Target, the PUM-HD domain-containing protein of Orbilia oligospora (possibly a single domain of it): MERGVACDWGYLVDRVVMQNDQGASVFLQHKLKDFDHPEHKIEIINAIVDKAFPLMTNRFGNFLVQRCFEYGEPYHVEAMMKLIKNRVVQLSMDAFGCHVIQRALDTVPEPFKVMIIQELLHRIPETVMHRCKLPIPWSAIIGLELI

Starting design, a 94-residue minibinder: GPSREEIRRFFAMMRRAAERLAARLERELRRRRERRGDDDDEEEIEQRMANDPEGSPLLRMLFFVKLLLEIIKVLMKDPGSEQAREFYRFLRSS

Modelled complex:
């Protein structure tokens, strides 16, 4: 990762996707907080959204997508939710993608949150809740808190 | 079958239990972050913690507990609905 060089944001995103480059992921996240260059924020988020779905299931890329939910414009959120539509169960079962779903549930407007929940409820027999091999059964959750 | 009020009471109990578990998990995750607490770079800490064999199961459990809370929130708006009854049966059979 090279700081201070003319930035090709798409190149850095590609390094995260194709080479699992943690340094590129951390660098991009820092640049999203760079108030001296607010124009970089939109450019970086656009580059992330362009590759959002492979990033969602990437060891380091999922954090980039999470930052887009936190810092992105409403139209960025809309674009990411379009990519998530019909894939909520798949992403929730993924070791890295589940963090993206959690961040979305924490940040998105209510209509998108309802969309996420409806996909999970529509597939209750096949849902993450039943097939994700929770470390503790739901009945144990009740027992732990009733004691 | 169970009444709307029985389902509501069950979901309220489950919500309370899940909230307590989420708080415990969040405290444990915070404690683990502080033990690593010489770091200047929060993003690197977050990524290491999520990829740590001891930390990532806690994060995944917290995800599912929070997911349960969101599902219950939606279903409690109409605990007599067929979706609510189906989820109630699922939880009771677990």
């Amino acid at each position: 990762m090279e700081r201070g060089v003319a930035c090709d944001w798409g190149y850095l995103v590609d390094r995260v996707v194709m080479q699992n480059d943690q340094g590129a992921s951390v660098f991009l996240q820092h640049k999203l907080k760079d108030f001296d260059h607010p124009e970089h924020k939109i450019e970086i988020i656009n580059a992330i959204v362009d590759k959002a779905f492979p990033l969602m299931t990437n060891r380091f890329g999922n954090f980039l997508v999470q930052r887009c939910f936190e810092y992105g414009e409403p139209y960025h959120v809309e674009a990411m939710m379009k990519l998530i539509k019909n894939r909520v169960v798949q992403l929730s079962m993924d070791a890295f993608g589940c963090h993206v779903i959690q961040r979305a549930l924490d940040t998105v407007p209510e209509p998108f949150k309802v969309m996420i929940i409806q996909e999970l409820l529509h597939r209750i027999p096949e849902t993450v809740m039943h097939r994700c091999k929770l470390p503790i059964p739901w009945s144990a959750i009740i027992g732990l808190e009733l004691i | 079958g169970p009444s709307r009020e029985e389902i509501r009471r069950f979901f309220a109990m489950m919500r309370r239990a899940a909230e307590r578990l989420a708080a415990r998990l969040e405290r444990e995750l915070r404690r683990r972050r502080e033990r690593r607490g010489d770091d200047d770079d929060e993003e690197e800490i977050e990524q290491r913690m999520a990829n740590d064999p001891e930390g990532s199961p806690l994060l995944r459990m917290l995800f599912f507990v929070k997911l349960l809370l969101e599902i219950i929130k939606v279903l409690m708006k109409d605990p007599g609905s067929e979706q609510a009854r189906e989820f109630y049966r699922f939880l009771r059979s677990s």

The site is mostly helical. Binder helix 2 lies against a largely polar stretch of the target running from Ser25 to Arg67. Helix 3 crosses a more hydrophobic surface that includes target Ile101, Ile117 and Leu120, while helices 1 and 4 flank the region around target Trp138. All structures and binding effects here are model predictions, and experiments might show otherwise. Each mutant is made from the best design so far, called the working design, and compared with it.

The first mutant changes leucine 67 to alanine in binder helix 3, where the leucine rests against target Leu120. Binding to the target is examined, and the predicted result is a large loss relative to the starting design. The mutant cannot be placed reliably on the target, so its contacts are unknown. Alanine probably leaves a cavity where the leucine filled a hydrophobic part of the interface.

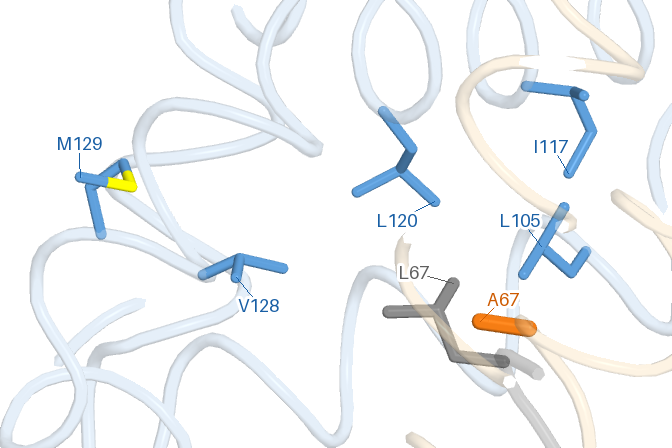
Leucine 67 to alanine near target Ile117, Leu120 and Met129, with the old side chain in gray, the new one in orange and target residues in blue. Only one of the repeated predictions is pictured each time, with dashes for its possible hydrogen bonds; the text follows the consensus of the predictions, so the two can differ.

Binder Arg48, in helix 2, has no persistent contact with the target. If we mutate arginine 48 to lysine, we see tighter predicted binding, and this mutant becomes the working design. The lysine keeps the positive charge and likewise makes no lasting contact, so the interface does not explain the gain.

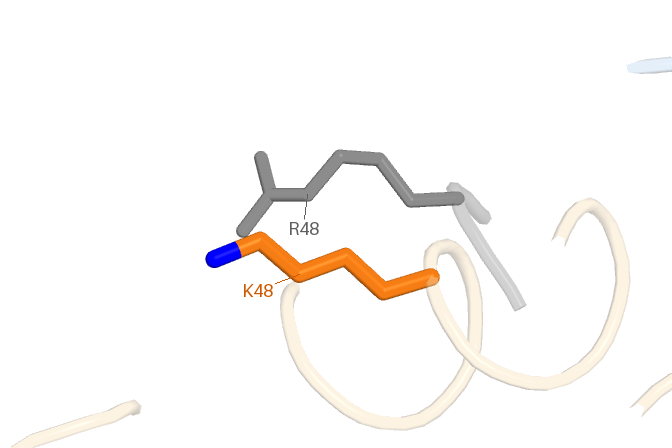
Arginine 48 to lysine, with no target residue near enough to be drawn.

Phenylalanine 64 to glutamine replaces a helix 3 ring that lies against target Leu134 and Pro135. The mutation yields a looser binder in the model and is set aside. The glutamine touches target Leu134, Ile136 and Trp138 and hydrogen-bonds to the Ile136 backbone. Binder Arg60 and Leu68 pick up packing contacts, but Arg60 loses its hydrogen bonds to the backbone of target Met93 and Asp94, and binder Asn51 loses its bond to target Arg59. The new polar contact apparently cannot make up for the missing ring.

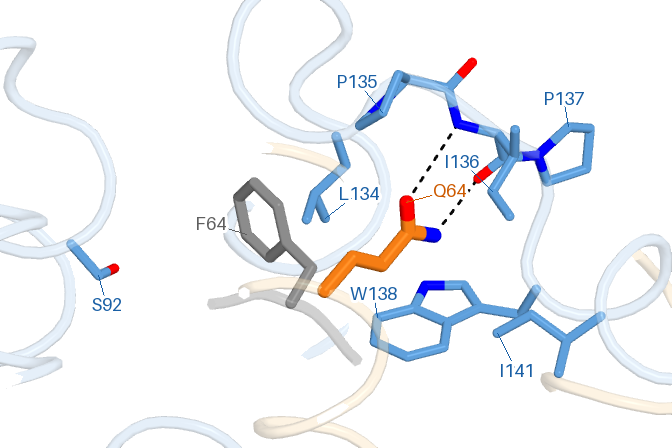
Phenylalanine 64 to glutamine among target Leu134, Pro135, Ile136 and Trp138.

Asparagine 51 to tyrosine alters a helix 2 residue that touches target Arg59 and hydrogen-bonds to it. The computed result is a large loss relative to the working design. The tyrosine finds no stable partner and the binder shifts, separating its Gln47 from target Ser25 and its Ala50 from target Phe63, and breaking the bond from its Arg60 to target Met93. A compact amide probably meets the arginine in a way that the bulky ring cannot.

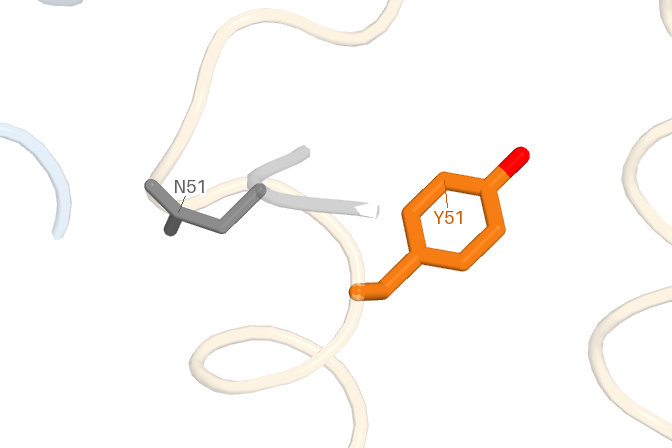
Asparagine 51 to tyrosine, with the old binder overlaid on the new pose and no target residue close enough to draw.

Binder Glu46, also in helix 2, lies against target Phe63 and forms salt bridges with target Arg67 and Arg103. If we change glutamate 46 to tryptophan, predicted binding becomes looser. The tryptophan only grazes target Phe63, and binder Ala50 loses contact with that ring. The likely cost is giving up a negative charge beside the arginines with little packing in return.

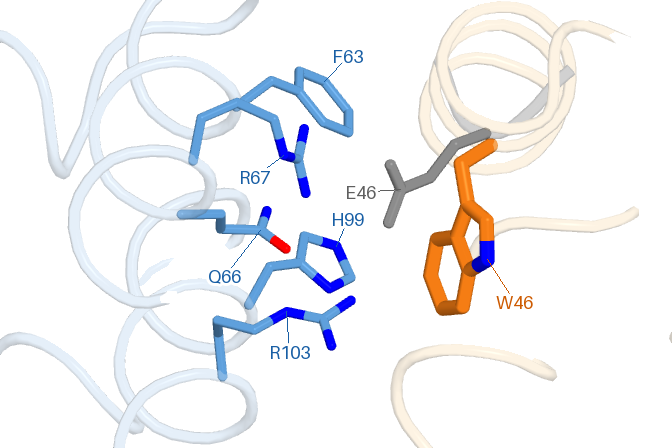
Glutamate 46 to tryptophan near target Phe63, Arg67 and Arg103.

Glutamate 70 to aspartate shortens a helix 3 side chain that, in the working design, rests on target Ile117. It yields a much looser binder in the prediction. The aspartate still touches target Ile117 and forms a salt bridge with target Lys113, but the binder moves. Despite new contacts from helices 1 and 4, binder Asp41, Gln47 and Asn51 lose their hydrogen bonds to target His30, Ser25 and Arg59. Keeping the charge is not enough, which suggests that side-chain length matters.

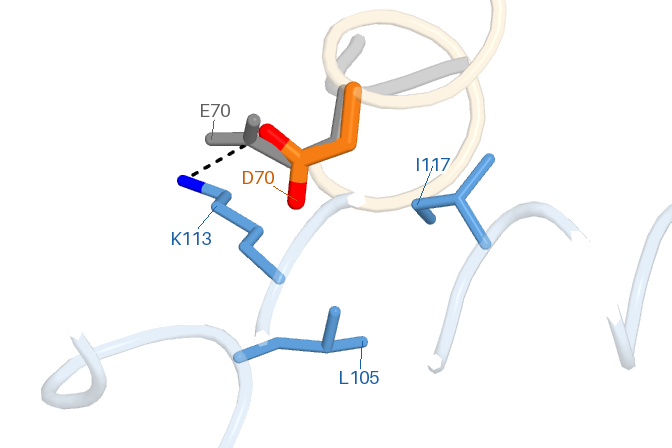
Glutamate 70 to aspartate beside target Leu105, Lys113 and Ile117.

Phenylalanine 63 to tyrosine adds a hydroxyl to a ring on binder helix 3 that nestles among target Ser92, Cys98, Ile101 and Gln102. The modelled result is a large loss in binding. The tyrosine keeps only target Gln102 from that pocket and meets target Arg131 instead. The binder settles differently, making some new contacts while its Asp41 parts from target His30 and its Glu43 from target Gln29 and Lys33. The pocket seems to lack the room or a suitable partner for the hydroxyl.

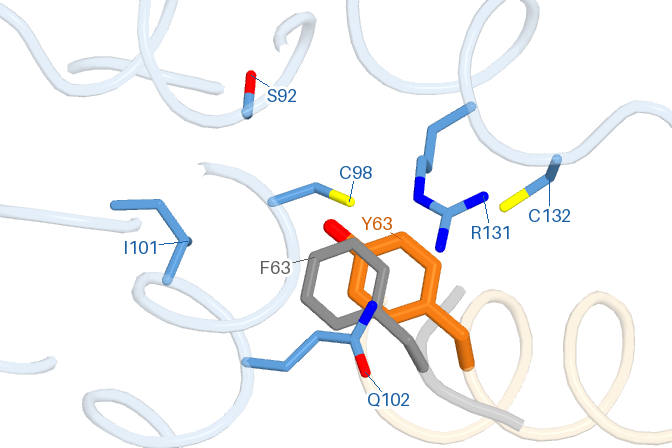
Phenylalanine 63 to tyrosine with target Ser92, Cys98, Ile101, Gln102 and Arg131.

Another mutant at the helix 3 position facing target Ile117 changes glutamate 70 to threonine. With this mutation we see much looser predicted binding. The threonine touches target Lys113 and Ile117, but the hydrogen bonds from binder Arg60 to target Met93 and from binder Gln83 to target Gln118 disappear. Aspartate and threonine differ in charge, yet both are shorter than glutamate and less favorable in a helix, and either shared property could explain the losses.

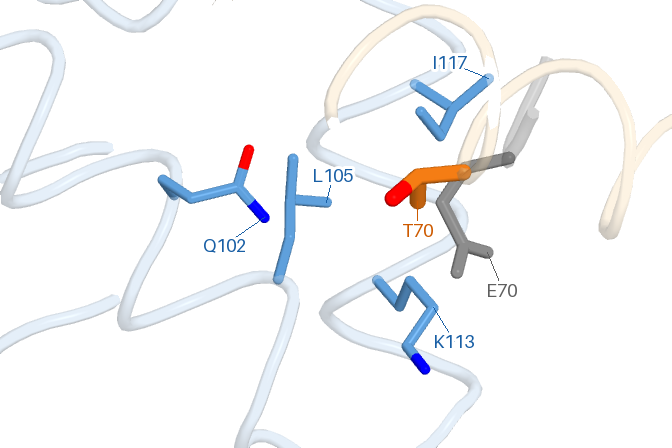
Glutamate 70 to threonine near target Gln102, Lys113 and Ile117.

Leucine 91 to lysine puts a charge in helix 4 where the leucine leans on target Trp138. It yields a binder predicted to be about equivalent to the working design, which is retained. In a shifted pose, the lysine lies against target Ile142 and hydrogen-bonds to its backbone, while binder Met14 loses target Ile142 and binder Leu68 loses target Trp138. The gains and losses may roughly cancel.

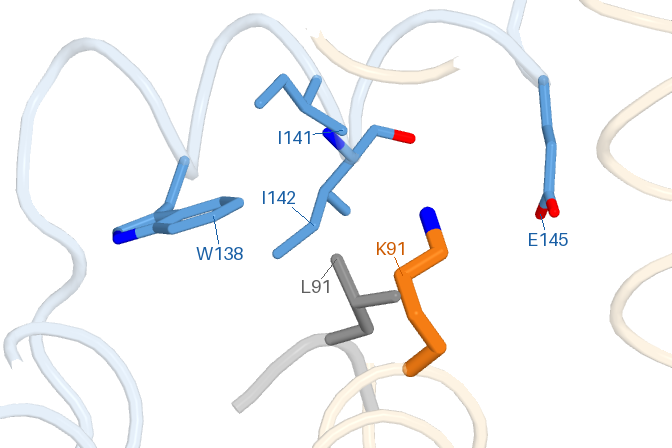
Leucine 91 to lysine near target Trp138, Ile141 and Ile142.

Glutamine 83 to proline affects a helix 4 residue that hydrogen-bonds to target Gln118 and touches target Leu121. The computed result is a loss relative to the working design. The proline maintains neither contact. It has no side-chain group for hydrogen bonding, which probably accounts for the loss, and its rigid ring may also disturb the helix.

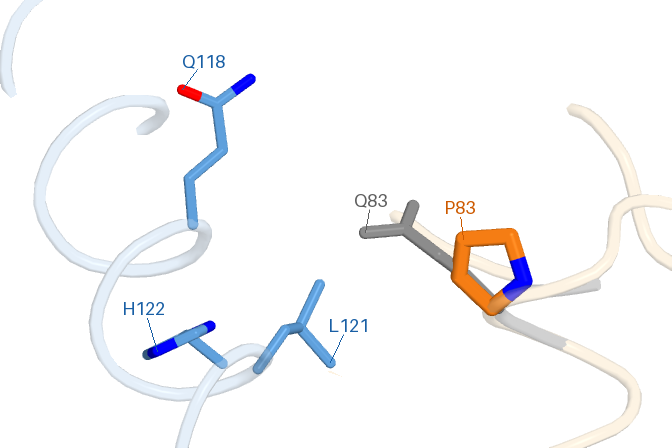
Glutamine 83 to proline beside target Gln118, Leu121 and His122.

Ser94, the binder's C-terminal residue, only brushes target Arg131 and Ser139. If we mutate serine 94 to asparagine, the model gives looser binding. The asparagine makes a similarly faint contact, now with target Met129. Such marginal contacts offer no clear reason for the difference.

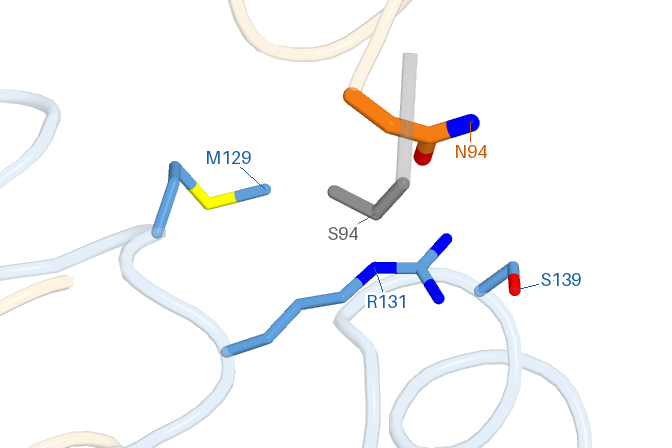
Serine 94 to asparagine near target Met129, Arg131 and Ser139.

Alanine 18 to isoleucine enlarges a helix 1 residue that has no regular contact with the target. It yields a binder predicted to be much looser. The isoleucine does not engage the target either, but binder Arg60 loses its hydrogen bonds to the backbone of target Met93 and Asp94, and binder Lys73 moves away from the like-charged target Lys113. The effect is presumably indirect, with the branched side chain perhaps crowding the binder's own helices.

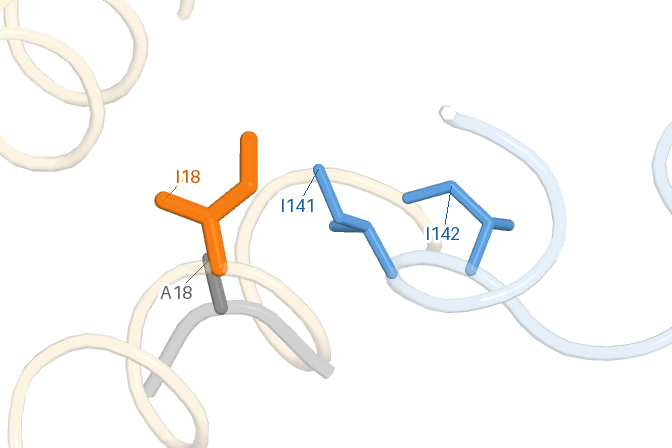
Alanine 18 to isoleucine near target Ile141 and Ile142.

Methionine 14 to glutamine makes a polar substitution in helix 1, where the methionine lies against target Ile142. The predicted result is a gain in binding, and this mutant, which also carries Lys48, becomes the working design. The glutamine makes only glancing contact with target Ile142. The contacts do not account for the improvement, although it suggests that the methionine's hydrophobic packing is dispensable.

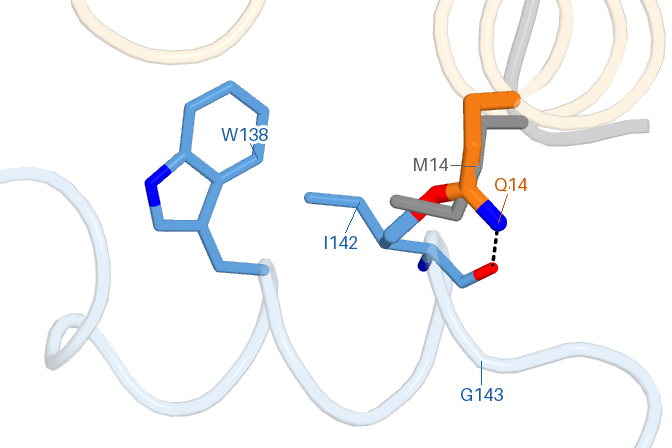
Methionine 14 to glutamine near target Trp138, Ile142 and Gly143.

Binder Glu43, in helix 2, touches target Gln29 and His30, hydrogen-bonds to the histidine and forms a salt bridge with target Lys33. If we change glutamate 43 to aspartate, we see much looser computed binding. Of these interactions only the salt bridge survives, although binder Phe64 gains contact with target Leu134 and binder Ser94 gains a backbone hydrogen bond to target Ser139. Glutamate's extra methylene probably gives it the reach to serve these partners together.

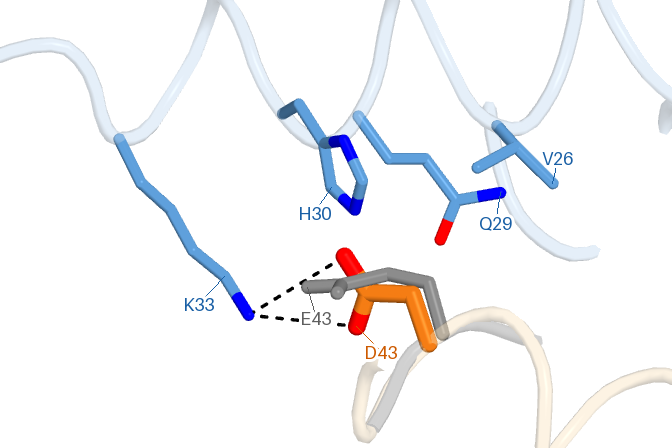
Glutamate 43 to aspartate with target Gln29, His30 and Lys33.

Glutamine 47 to methionine replaces a helix 2 residue that hydrogen-bonds to target Ser25 and lies against target Phe60 and Phe63. It yields a binder of about the same predicted strength, and the working design keeps its glutamine. The methionine gives up the hydrogen bond, stays on both rings and adds target Gln22 and Val26, while binder Asp41 loses its packing against target His30. Broader nonpolar contact appears to offset what is lost.

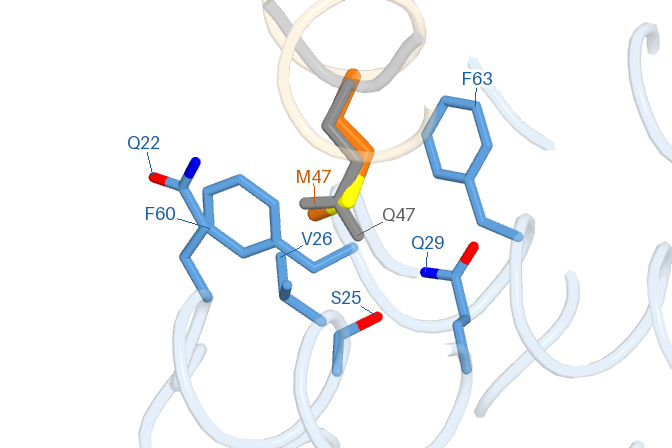
Glutamine 47 to methionine among target Gln22, Ser25, Val26, Phe60 and Phe63.

Phenylalanine 64 to glutamine is now made in the design carrying Gln14 and Lys48, where this helix 3 ring touches target Cys132, Pro135 and Trp138. The modelled result is a large loss relative to the working design. The glutamine again meets target Leu134, Ile136 and Trp138 and bonds to the Ile136 backbone, and binder Arg60 gains a hydrogen bond to the backbone of target Lys133. The loss in both backgrounds suggests that this mostly nonpolar patch is better served by a ring than by an amide.

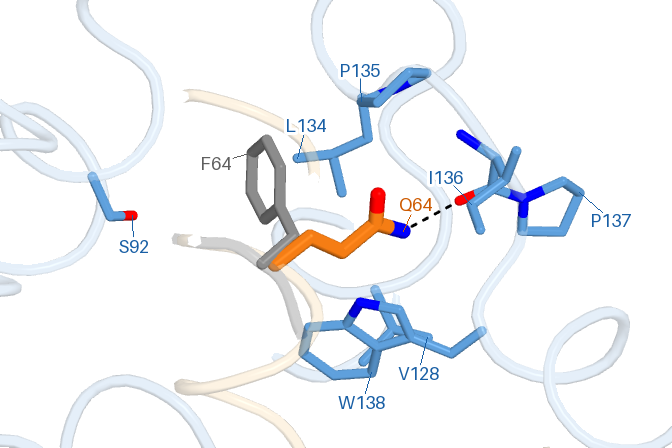
Phenylalanine 64 to glutamine near target Leu134, Pro135, Ile136 and Trp138.

The best design overall carries arginine 48 to lysine and methionine 14 to glutamine. It is predicted to bind far better than the starting design, and its interface is modelled with confidence.

Final design: GPSREEIRRFFAMQRRAAERLAARLERELRRRRERRGDDDDEEEIEQKMANDPEGSPLLRMLFFVKLLLEIIKVLMKDPGSEQAREFYRFLRSS

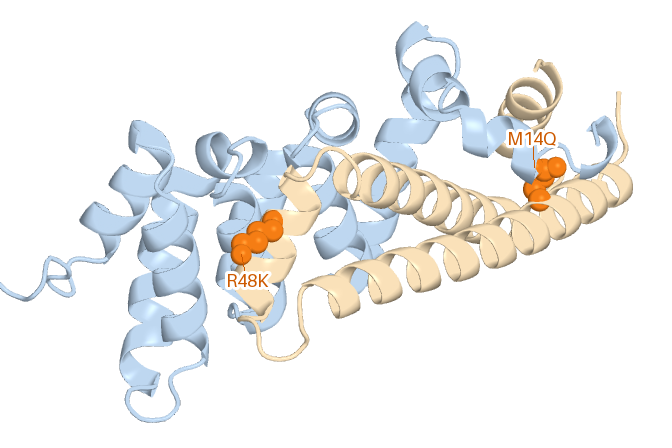
The whole final complex, with the target in pale blue, the binder in pale orange and the side chains that differ from the start as orange spheres.

For this target, the predictions favor a closely fitted hydrophobic face on binder helix 3. That means a phenylalanine at 63 for the pocket around target Cys98 and Ile101, another at 64 against target Pro135 and Trp138, and a leucine at 67 on target Leu120. Around this face they favor full-length glutamates at binder positions 43, for target His30 and Lys33, and 70, over target Ile117, with a further glutamate at 46 facing target Arg67. Amide side chains suit binder positions 51 and 83, where asparagine and glutamine hydrogen-bond to target Arg59 and Gln118. Binder Arg60 is never mutated, but its bonds to the backbone of target Met93 and Asp94 persist in the final design, and one or both are missing from several mutants predicted to be weaker.

The models tolerate methionine at binder position 47 and lysine at 91. They prefer glutamine at 14, lysine at 48 and serine at 94, for reasons the contacts do not reveal. They argue against shortening the glutamates at 43 and 70, adding a hydroxyl at 63, putting glutamine at 64 or shrinking the leucine at 67. They also disfavor large rings at 46 and 51, proline at 83, and isoleucine in place of the small alanine at 18.